# A nanobody against the ribosomal silencing factor RsfS

Our starting design was a nanobody that sat against RsfS, the ribosomal silencing factor from Actinomycetes, mainly through its CDR2 and CDR3 loops. All the structures and outcomes here came from a structure prediction model, and real binding may differ.

Target: MVASPESVQMAEIAVHAARDKLADDVVAIDVSEQLVITDVFVIASADNERQVSAILDEVEDKLREAGYKPVRREGTREGRWALVDYVELVVHIQHAEEREFYALERLWKDCPIIDIPEDAAS

Starting nanobody: EVQLVESGGGLVQPGRSLTLSCAASGFTVSTSLMGWYRQAPGKQRELVAAIFNKLTVYADSVKGRFTISRDNAKNSIYLQMNSLRPEDTALYYCARPDVLALGRPLVWGQGTQVTVSS

Modelled complex:
């Protein structure tokens, strides 16, 4: 099973939004063979809690412009990680130090990476 | 009600083996992300191993020595710990991490103590 075209389009929007806010290590992972409902994880890193929030806000703004609404948002009180859940797509933004601390991302190491090229022109 | 009950901890000599068990109730282990965590005195809890479907992951410090496994008929997970070292001494927890929240468990067990000492 592969991620749907709509899920890939949402991931493209999220990845571009994260890159526009200078997120580090942005990756889109096709998890559709492992999860029933969710097709794609987008994972990005930030240098500080303010950047985590800025990336999340930009992702939400761009997806809202495309007509997508989240079903939930979550994060820590310290603001060191956050996620936004669009059902078929989940976007996770975390402080770079937290990303290395939590090893569960490695569970997805053999899942396909969705290649989302940089825009050639804006 | 969701519960996780660990067992199998104890005092063992370095180089020996130990098997931890975690019996789950109130949910199905076979369709869940499950994990073993440990906490040494004065340190934060850290992931030791996790299993989801056919996927497994291990902390670098335990790779090649520890094996996580699952028994769907008993609704349980296990941690086989070989070649134990004193630095493996910790309180070991079974958990069901939130697959979306990267290591934030929804449910914890009470923990089982493993002490590796001469």
């Amino acid at each position: 099973m592969v991620a749907s075209p709509e899920s890939v389009q949402m991931a493209e929007i999220a990845v571009h939004a994260a890159r526009d806010k200078l997120a580090d290590d942005v990756v889109a992972i096709d998890v559709s063979e492992q999860l029933v409902i969710t097709d794609v994880f987008v994972i990005a890193s930030a240098d500080n809690e303010r950047q985590v929030s800025a990336i999340l806000d930009e992702v939400e703004d761009k997806l809202r412009e495309a007509g997508y609404k989240p079903v939930r948002r979550e994060g820590t009180r310290e603001g060191r990680w956050a996620l936004v859940d669009y059902v078929e797509l989940v976007v996770h933004i975390q402080h770079a130090e937290e990303r290395e601390f939590y090893a569960l991302e490695r569970l997805w190491k053999d899942c396909p990476i969705i290649d989302i090229p940089e825009d050639a022109a804006s | 009600e969701v519960q996780l009950v660990e067992s199998g901890g104890g005092l063992v000599q370095p180089g020996r083996s130990l098997t931890l068990s975690c019996a789950a109730s109130g949910f199905t282990v076979s369709t869940s992300l499950m994990g073993w965590y440990r906490q040494a005195p004065g340190k934060q809890r850290e992931l030791v191993a996790a299993i989801f479907n056919k996927l497994t992951v291990y902390a670098d410090s335990v790779k090649g020595r520890f094996t996580i496994s699952r028994d769907n008929a008993k609704n349980s997970i296990y941690l086989q710990m070989n070649s134990l070292r004193p630095e493996d001494t910790a309180l070991y927890y079974c958990a069901r991490p939130d697959v979306l929240a990267l290591g934030r468990p929804l449910v914890w067990g009470q923990g089982t103590q493993v002490t590796v000492s001469s």

Numbering ran sequentially along each chain, not by an antibody scheme. CDR2 lay across the target's loop residues Gln34 and Leu35 and its helical residues Arg106, Leu107 and Trp108. CDR3 reached onto the target strands bearing Phe41, Trp81, Val90 and His92. Let's follow the variants, each built on and compared with the best design so far.

## Leu55→His

We began in CDR2, where histidine replaced a leucine resting on the target's Gln34 and Leu107. The mutation was predicted to be harmful. The nanobody could not be placed reliably, so a poor match between a polar ring and that target leucine remained only a guess.

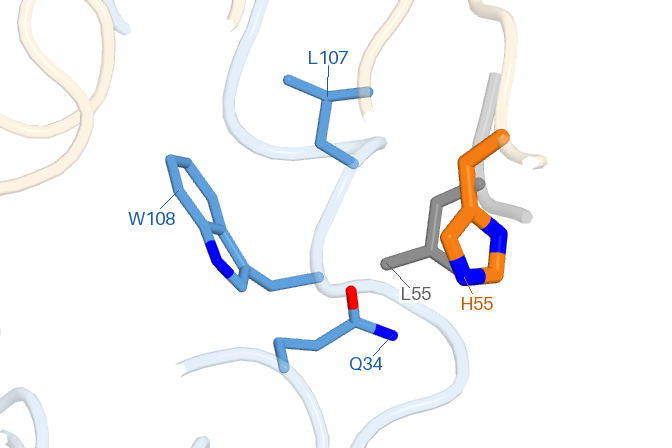
Leu55→His, with the old side chain in gray, the new in orange, and target Gln34, Leu107 and Trp108 in blue. Dashes in these pictures mark polar contacts in a single prediction; a bond that most other predictions lack is treated as absent in the text.

## Phe52→Leu + Leu55→Asp

Here Leu55 became aspartate, while Phe52, which touched the target's Gln34, Leu35 and Trp108, became leucine. The pair underperformed in silico. No dependable pose emerged, but shrinking one hydrophobic side chain and charging another plausibly suited this greasy patch poorly.

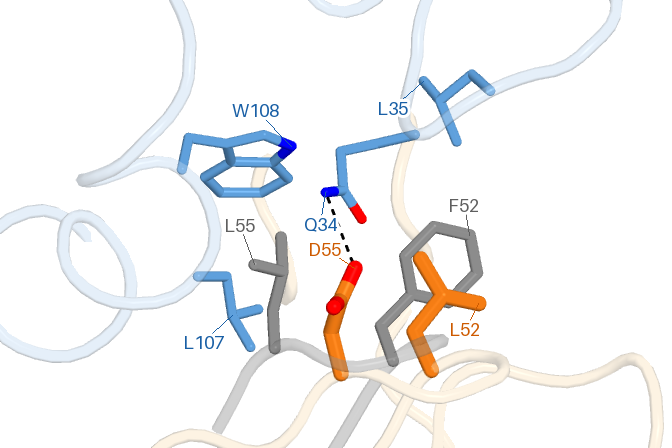
Phe52→Leu + Leu55→Asp beside target Gln34, Leu35, Leu107 and Trp108.

## Val57→Tyr + Val99→Tyr

Two valines became tyrosines. Val57 had lain against the target's Arg106 and Leu107, and Val99 against its Leu35 and Trp108. The result was computed to be unfavorable. Either ring might have crowded its site, though the complex was too uncertain to tell.

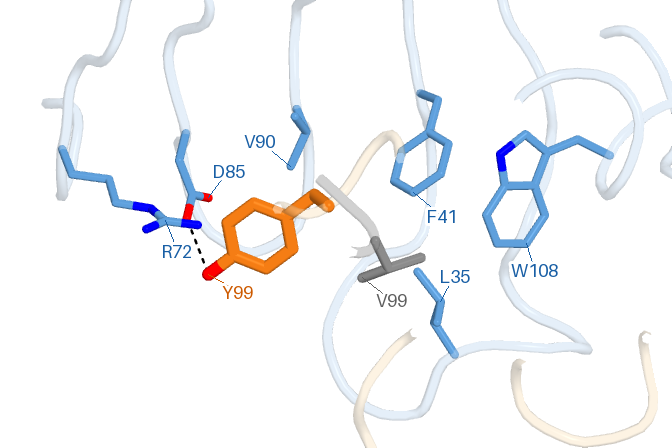
Val99→Tyr among target residues including Leu35, Phe41 and Trp108.

## Leu102→Pro + Arg104→Lys

In CDR3, proline replaced a leucine touching target His92, and lysine replaced an arginine lying on target Trp81. This variant outperformed the start in silico and became the best design so far. Pro102 met the target's Leu104, while the binder's Lys104 kept the Trp81 contact and formed a salt bridge with target Glu74. Binder Phe52 slipped off target Gln34. A stiffer loop or the new charge pair could have supplied the gain.

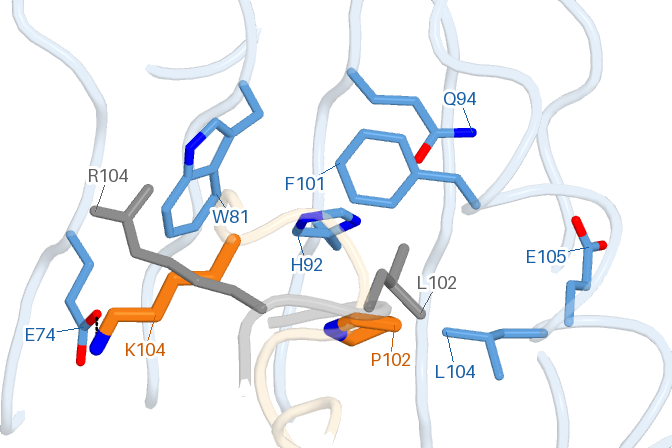
Leu102→Pro + Arg104→Lys near target Glu74, Trp81, His92 and Leu104.

## Phe52→Trp + Val57→Ile

Both mutations added bulk: at Phe52, against target Leu35 and Trp108, and at Val57, against target Arg106 and Leu107. Together they were predicted to be damaging. Ile57 kept the valine's partners, but Trp52 traded Trp108 for target Gln34, and binder Leu55 also lost Trp108. Uncovering that tryptophan was a possible cause.

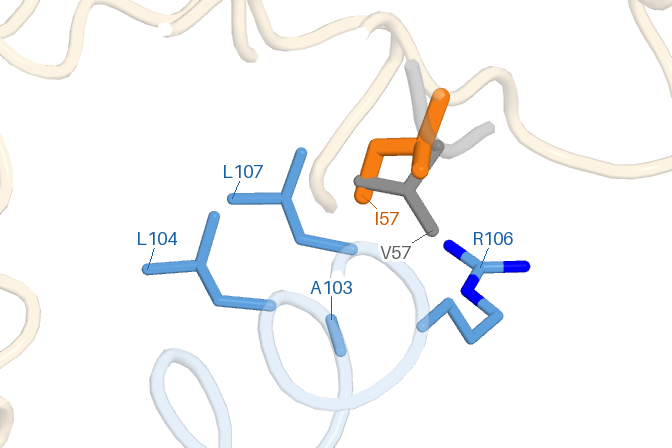
Val57→Ile with target Ala103, Leu104, Arg106 and Leu107.

## Phe52→Arg

What about arginine in place of the ring on target Leu35 and Trp108? This single mutation was computed to be strongly unfavorable. The model settled on no trustworthy arrangement; presumably a charged side chain was costly to bury between hydrophobic neighbors.

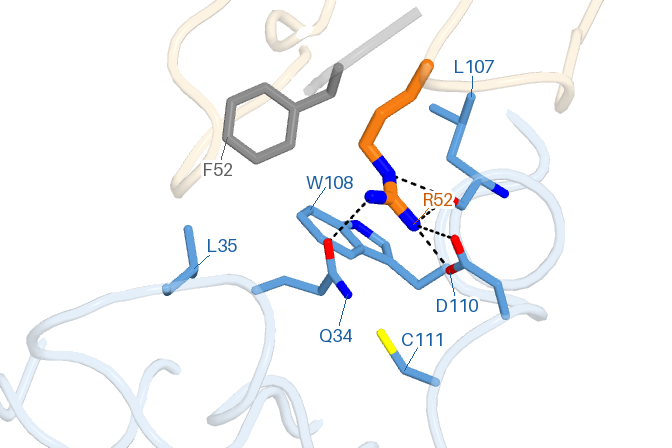
Phe52→Arg near target Gln34, Leu35, Leu107 and Trp108.

## Pro97→Ile

At the base of CDR3, isoleucine replaced a proline touching target Leu104. The mutation was predicted to be advantageous and was carried forward. Ile97 touched the same leucine, perhaps fitting it better or freeing the backbone. Elsewhere, target Gln34 regained packing from Phe52 and a hydrogen bond from Asn53, while binder Leu47 left target Ala103.

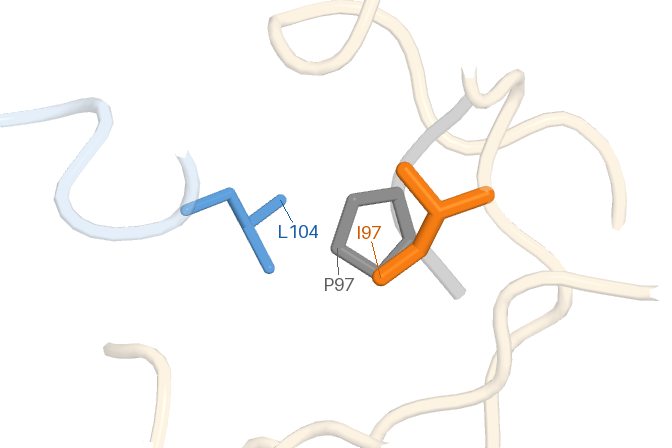
Pro97→Ile beside target Leu104.

## Ile97→Glu

That new isoleucine on target Leu104 was then exchanged for glutamate. In silico, the variant underperformed. Glu97 found no lasting partner, Pro102 left target His92, and Lys104 lost its bridge to target Glu74. A carboxylate was probably a poor neighbor for leucine.

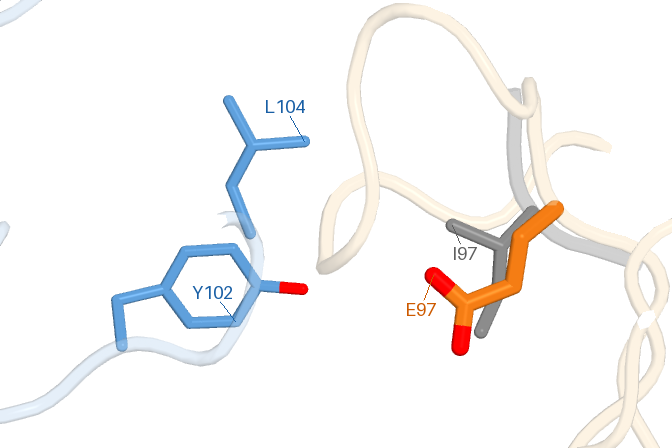
Ile97→Glu with target Tyr102 and Leu104.

## Val57→Thr + Lys104→Arg

Threonine replaced the valine on target Arg106 and Leu107, and Lys104, which engaged target Glu74 and Trp81, reverted to arginine. The pair was predicted to be tolerated, but brought no clear gain and was not kept. Thr57 retained only Leu107, and Arg104 merely grazed the lysine's partners. Binder Lys63 no longer sat near target Arg106, so reduced repulsion may have offset the losses.

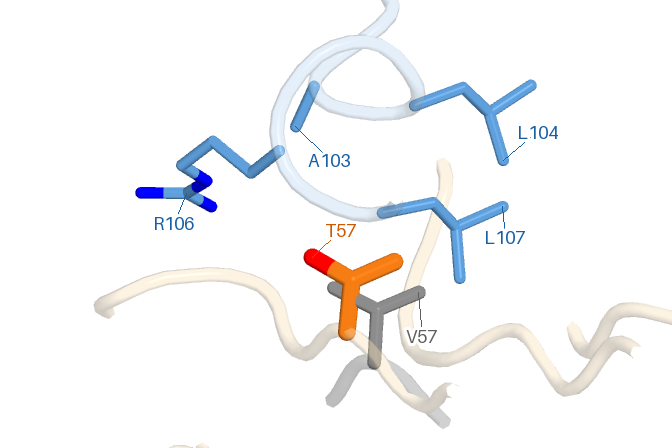
Val57→Thr with target Ala103, Leu104, Arg106 and Leu107.

## Tyr58→Gly + Leu100→Gly

Next, two side chains were removed. Tyr58 had hydrogen-bonded to target Arg106 through its backbone, and Leu100 had nestled against target Phe41 and Val90. Their removal was predicted to be harmful. The backbone bond survived, but Gly100 only skimmed the strands. Lost hydrophobic packing seemed a likely cause, although either glycine could also have loosened the backbone.

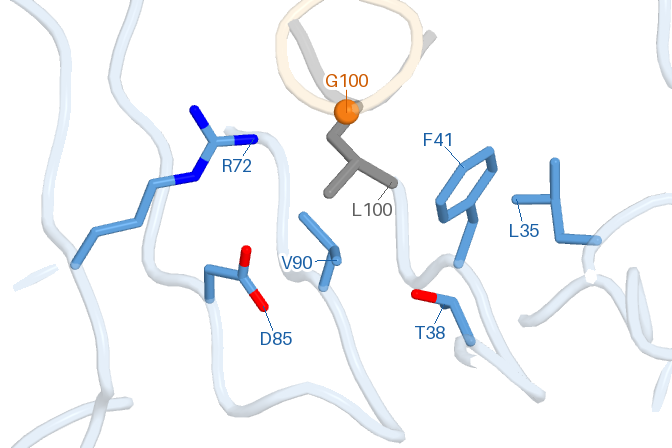
Leu100→Gly among target residues including Phe41, Arg72 and Val90.

## Phe52→Trp + Val57→Tyr

Tryptophan again replaced Phe52, now on target Gln34, Leu35 and Trp108, and tyrosine replaced Val57, on target Arg106 and Leu107. This variant underperformed by a wide margin in silico. Trp52 lost Gln34 and binder Pro102 left target His92, yet Tyr57 kept both partners and added a hydrogen bond to Arg106. The contacts did not explain so large a drop; crowding was one possibility.

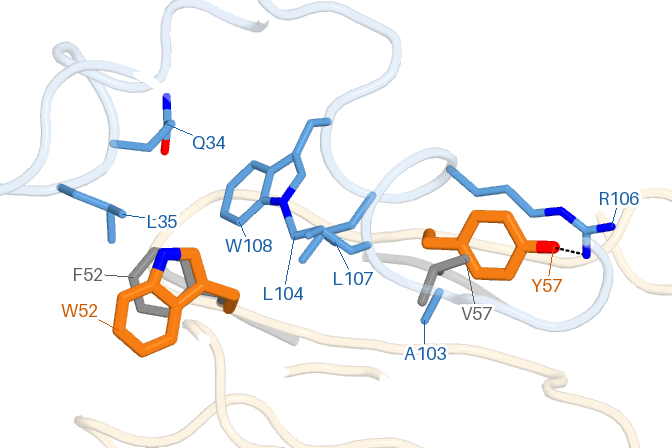
Phe52→Trp + Val57→Tyr near target Gln34, Leu35, Arg106, Leu107 and Trp108.

## Leu33→Gly + Lys104→Ser

Glycine replaced the CDR1 leucine on target Leu107, and serine replaced the lysine on target Glu74 and Trp81. The combination was computed to be unfavorable. Gly33 made no stable contact, and Ser104 only brushed Trp81, without a salt bridge. Both residues were probably too short to fill the old roles.

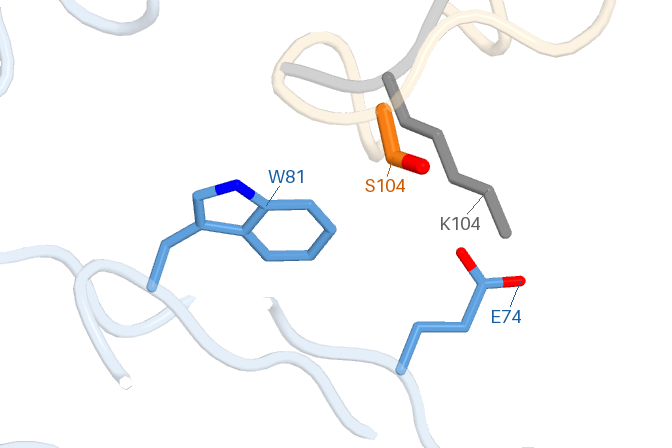
Lys104→Ser beside target Glu74 and Trp81.

## Asn53→Ser + Gly103→Phe

Asn53, hydrogen-bonded to target Gln34, became serine, while Gly103, just within reach of target Trp81, became phenylalanine. The exchange was predicted to be harmless, and the best design so far stayed unchanged. Ser53 let go of the target, whereas Phe103 settled against its Trp81, Gln94 and Phe101. New packing may have balanced the lost hydrogen bonds.

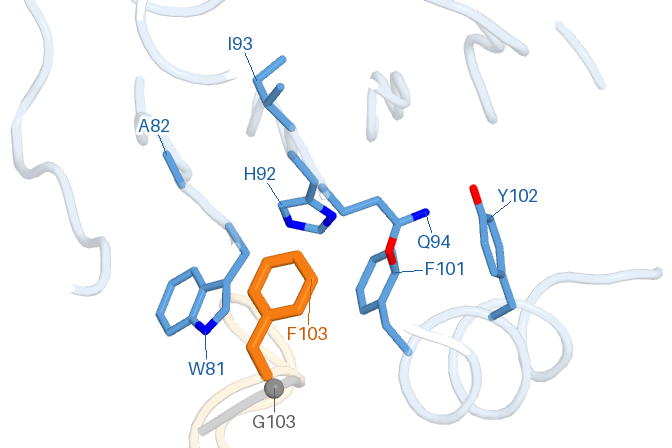
Gly103→Phe among target residues including Trp81, Gln94 and Phe101.

## Phe52→Tyr + Asp98→Ser

This variant added a hydroxyl to Phe52, on target Gln34, Leu35 and Trp108, and put serine in place of Asp98, by now salt-bridged to target Arg72. It was predicted to be damaging. Tyr52 lost Gln34, Ser98 held no partner, and binder Lys104 lost its bridge to target Glu74. Losing charge pairs may have mattered, but the hydroxyl's share could not be separated.

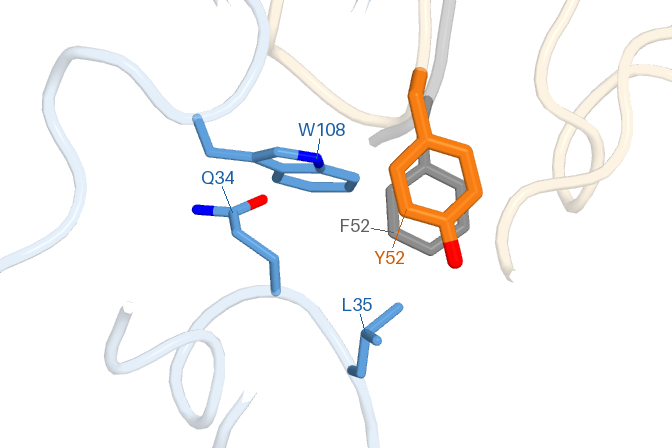
Phe52→Tyr with target Gln34, Leu35 and Trp108.

## Asp98→Tyr + Gly103→Tyr

Tyrosines replaced both the aspartate paired with target Arg72 and the glycine near target Trp81. The variant underperformed in silico. Tyr98 lay against Arg72 and hydrogen-bonded to it, and Tyr103 spread over target Trp81, His92, Gln94 and Tyr102. However, binder Pro102 and Lys104 lost their holds on His92 and Trp81, respectively. The new contacts apparently could not repay those losses and the missing salt bridge.

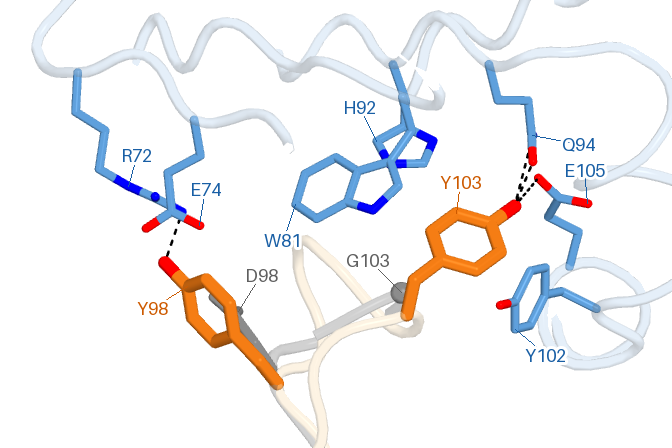
Asp98→Tyr + Gly103→Tyr near target Arg72, Trp81, His92, Gln94 and Tyr102.

## Val57→Thr + Pro105→Ile

Threonine again replaced the valine on target Arg106 and Leu107, this time with isoleucine replacing Pro105, which had no lasting target contact. The pair was predicted to be helpful and gave a new best design so far. Thr57 kept the valine's partners, touched target Ala103 and hydrogen-bonded to its backbone. Framework Tyr37 gained a hydrogen bond to target Glu100, while Ile105 stayed off the target.

The hydroxyl offered a tempting explanation, but remember that it made no such bond when paired with Lys104→Arg. Ile105 might have helped indirectly by reshaping CDR3, so neither mutation earned sole credit.

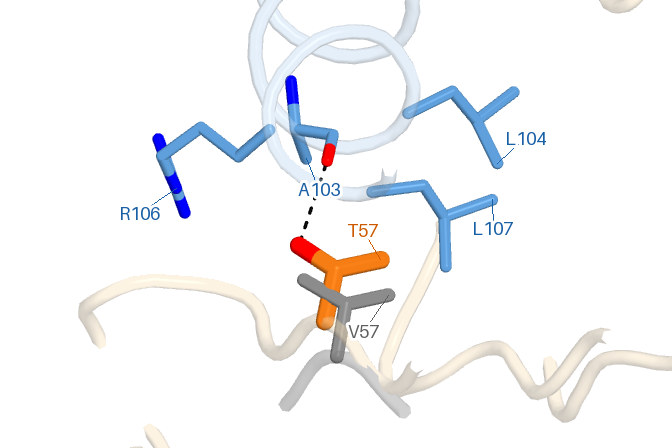
Val57→Thr beside target Ala103, Leu104, Arg106 and Leu107.

## Phe52→Gln

Glutamine took the place of the ring on target Gln34, Leu35 and Trp108. The mutation was predicted to be severely damaging. Gln52 retained only Trp108, and binder Tyr37 and Asn53 lost hydrogen bonds to target Glu100 and the Gln34 backbone, respectively. This suggested that phenylalanine both filled the patch and helped seat the wider interface.

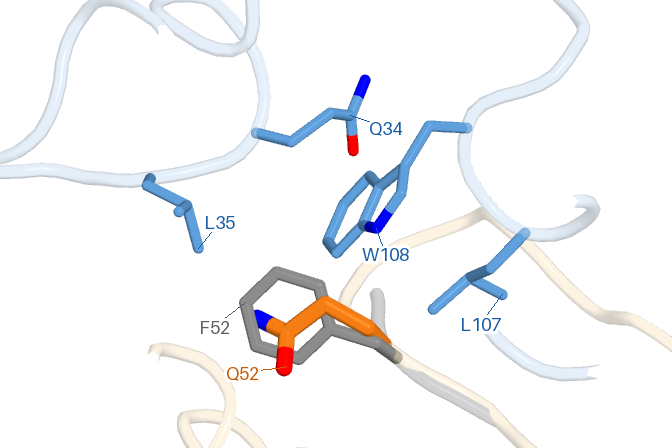
Phe52→Gln with target Gln34, Leu35, Leu107 and Trp108.

## Gly103→Thr

Threonine replaced the glycine that grazed target Trp81. This was computed to be unfavorable. Thr103 made only glancing contact with target Trp81 and Phe101. Binder Pro102 left target His92, but that had also happened in the harmless variant containing Phe103. Perhaps threonine constrained the loop without offering a ring's packing in return.

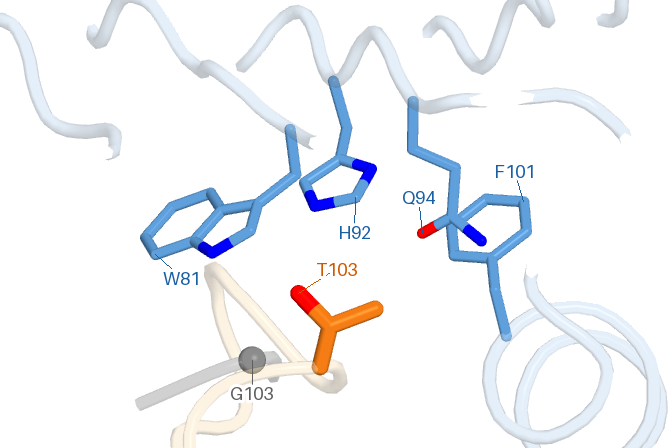
Gly103→Thr with target Trp81, His92, Gln94 and Phe101.

## Val57→Thr + Pro97→Ile + Leu102→Pro + Arg104→Lys + Pro105→Ile

The overall best design carried these five mutations. It far outperformed the start in silico, and its interface was modelled with confidence.

Final nanobody: EVQLVESGGGLVQPGRSLTLSCAASGFTVSTSLMGWYRQAPGKQRELVAAIFNKLTTYADSVKGRFTISRDNAKNSIYLQMNSLRPEDTALYYCARIDVLAPGKILVWGQGTQVTVSS

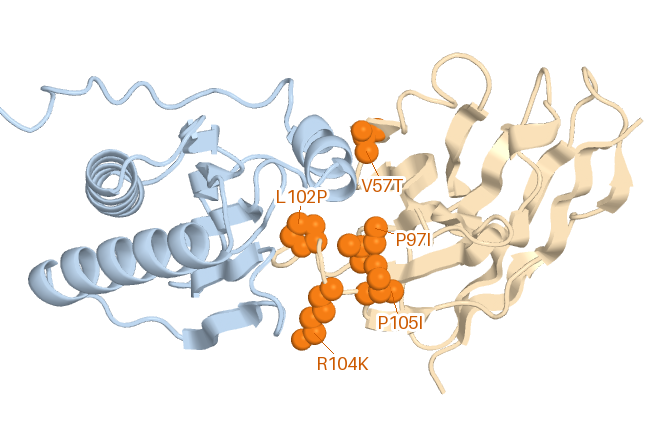
The final complex, with the target pale blue, the nanobody pale orange, and side chains that differ from the start as orange spheres.

So what did RsfS want from a binder? The predictions most clearly favored phenylalanine at binder position 52, against target Gln34, Leu35 and Trp108. Arginine and glutamine were very costly there, and every variant with leucine, tyrosine or tryptophan underperformed too, though always alongside another mutation. Nearby, the predictions favored aliphatic residues at binder positions 33, 55, 99 and 100, and a compact one at 57, where threonine could reach the target's backbone.

In CDR3, they favored isoleucine over proline or glutamate at 97, although its direct contact did not persist in the final model. They also favored designs pairing binder Asp98 with target Arg72 and binder Lys104 with target Glu74, with Pro102 lying against the target's His92, Phe101 and Leu104.

What they discouraged was charge in the hydrophobic patches, stripping away packed side chains, threonine at binder position 103, and combinations that enlarged already engaged residues. Extra contacts alone were no guarantee: the predictions favored a closely fitted hydrophobic center with complementary charges around it.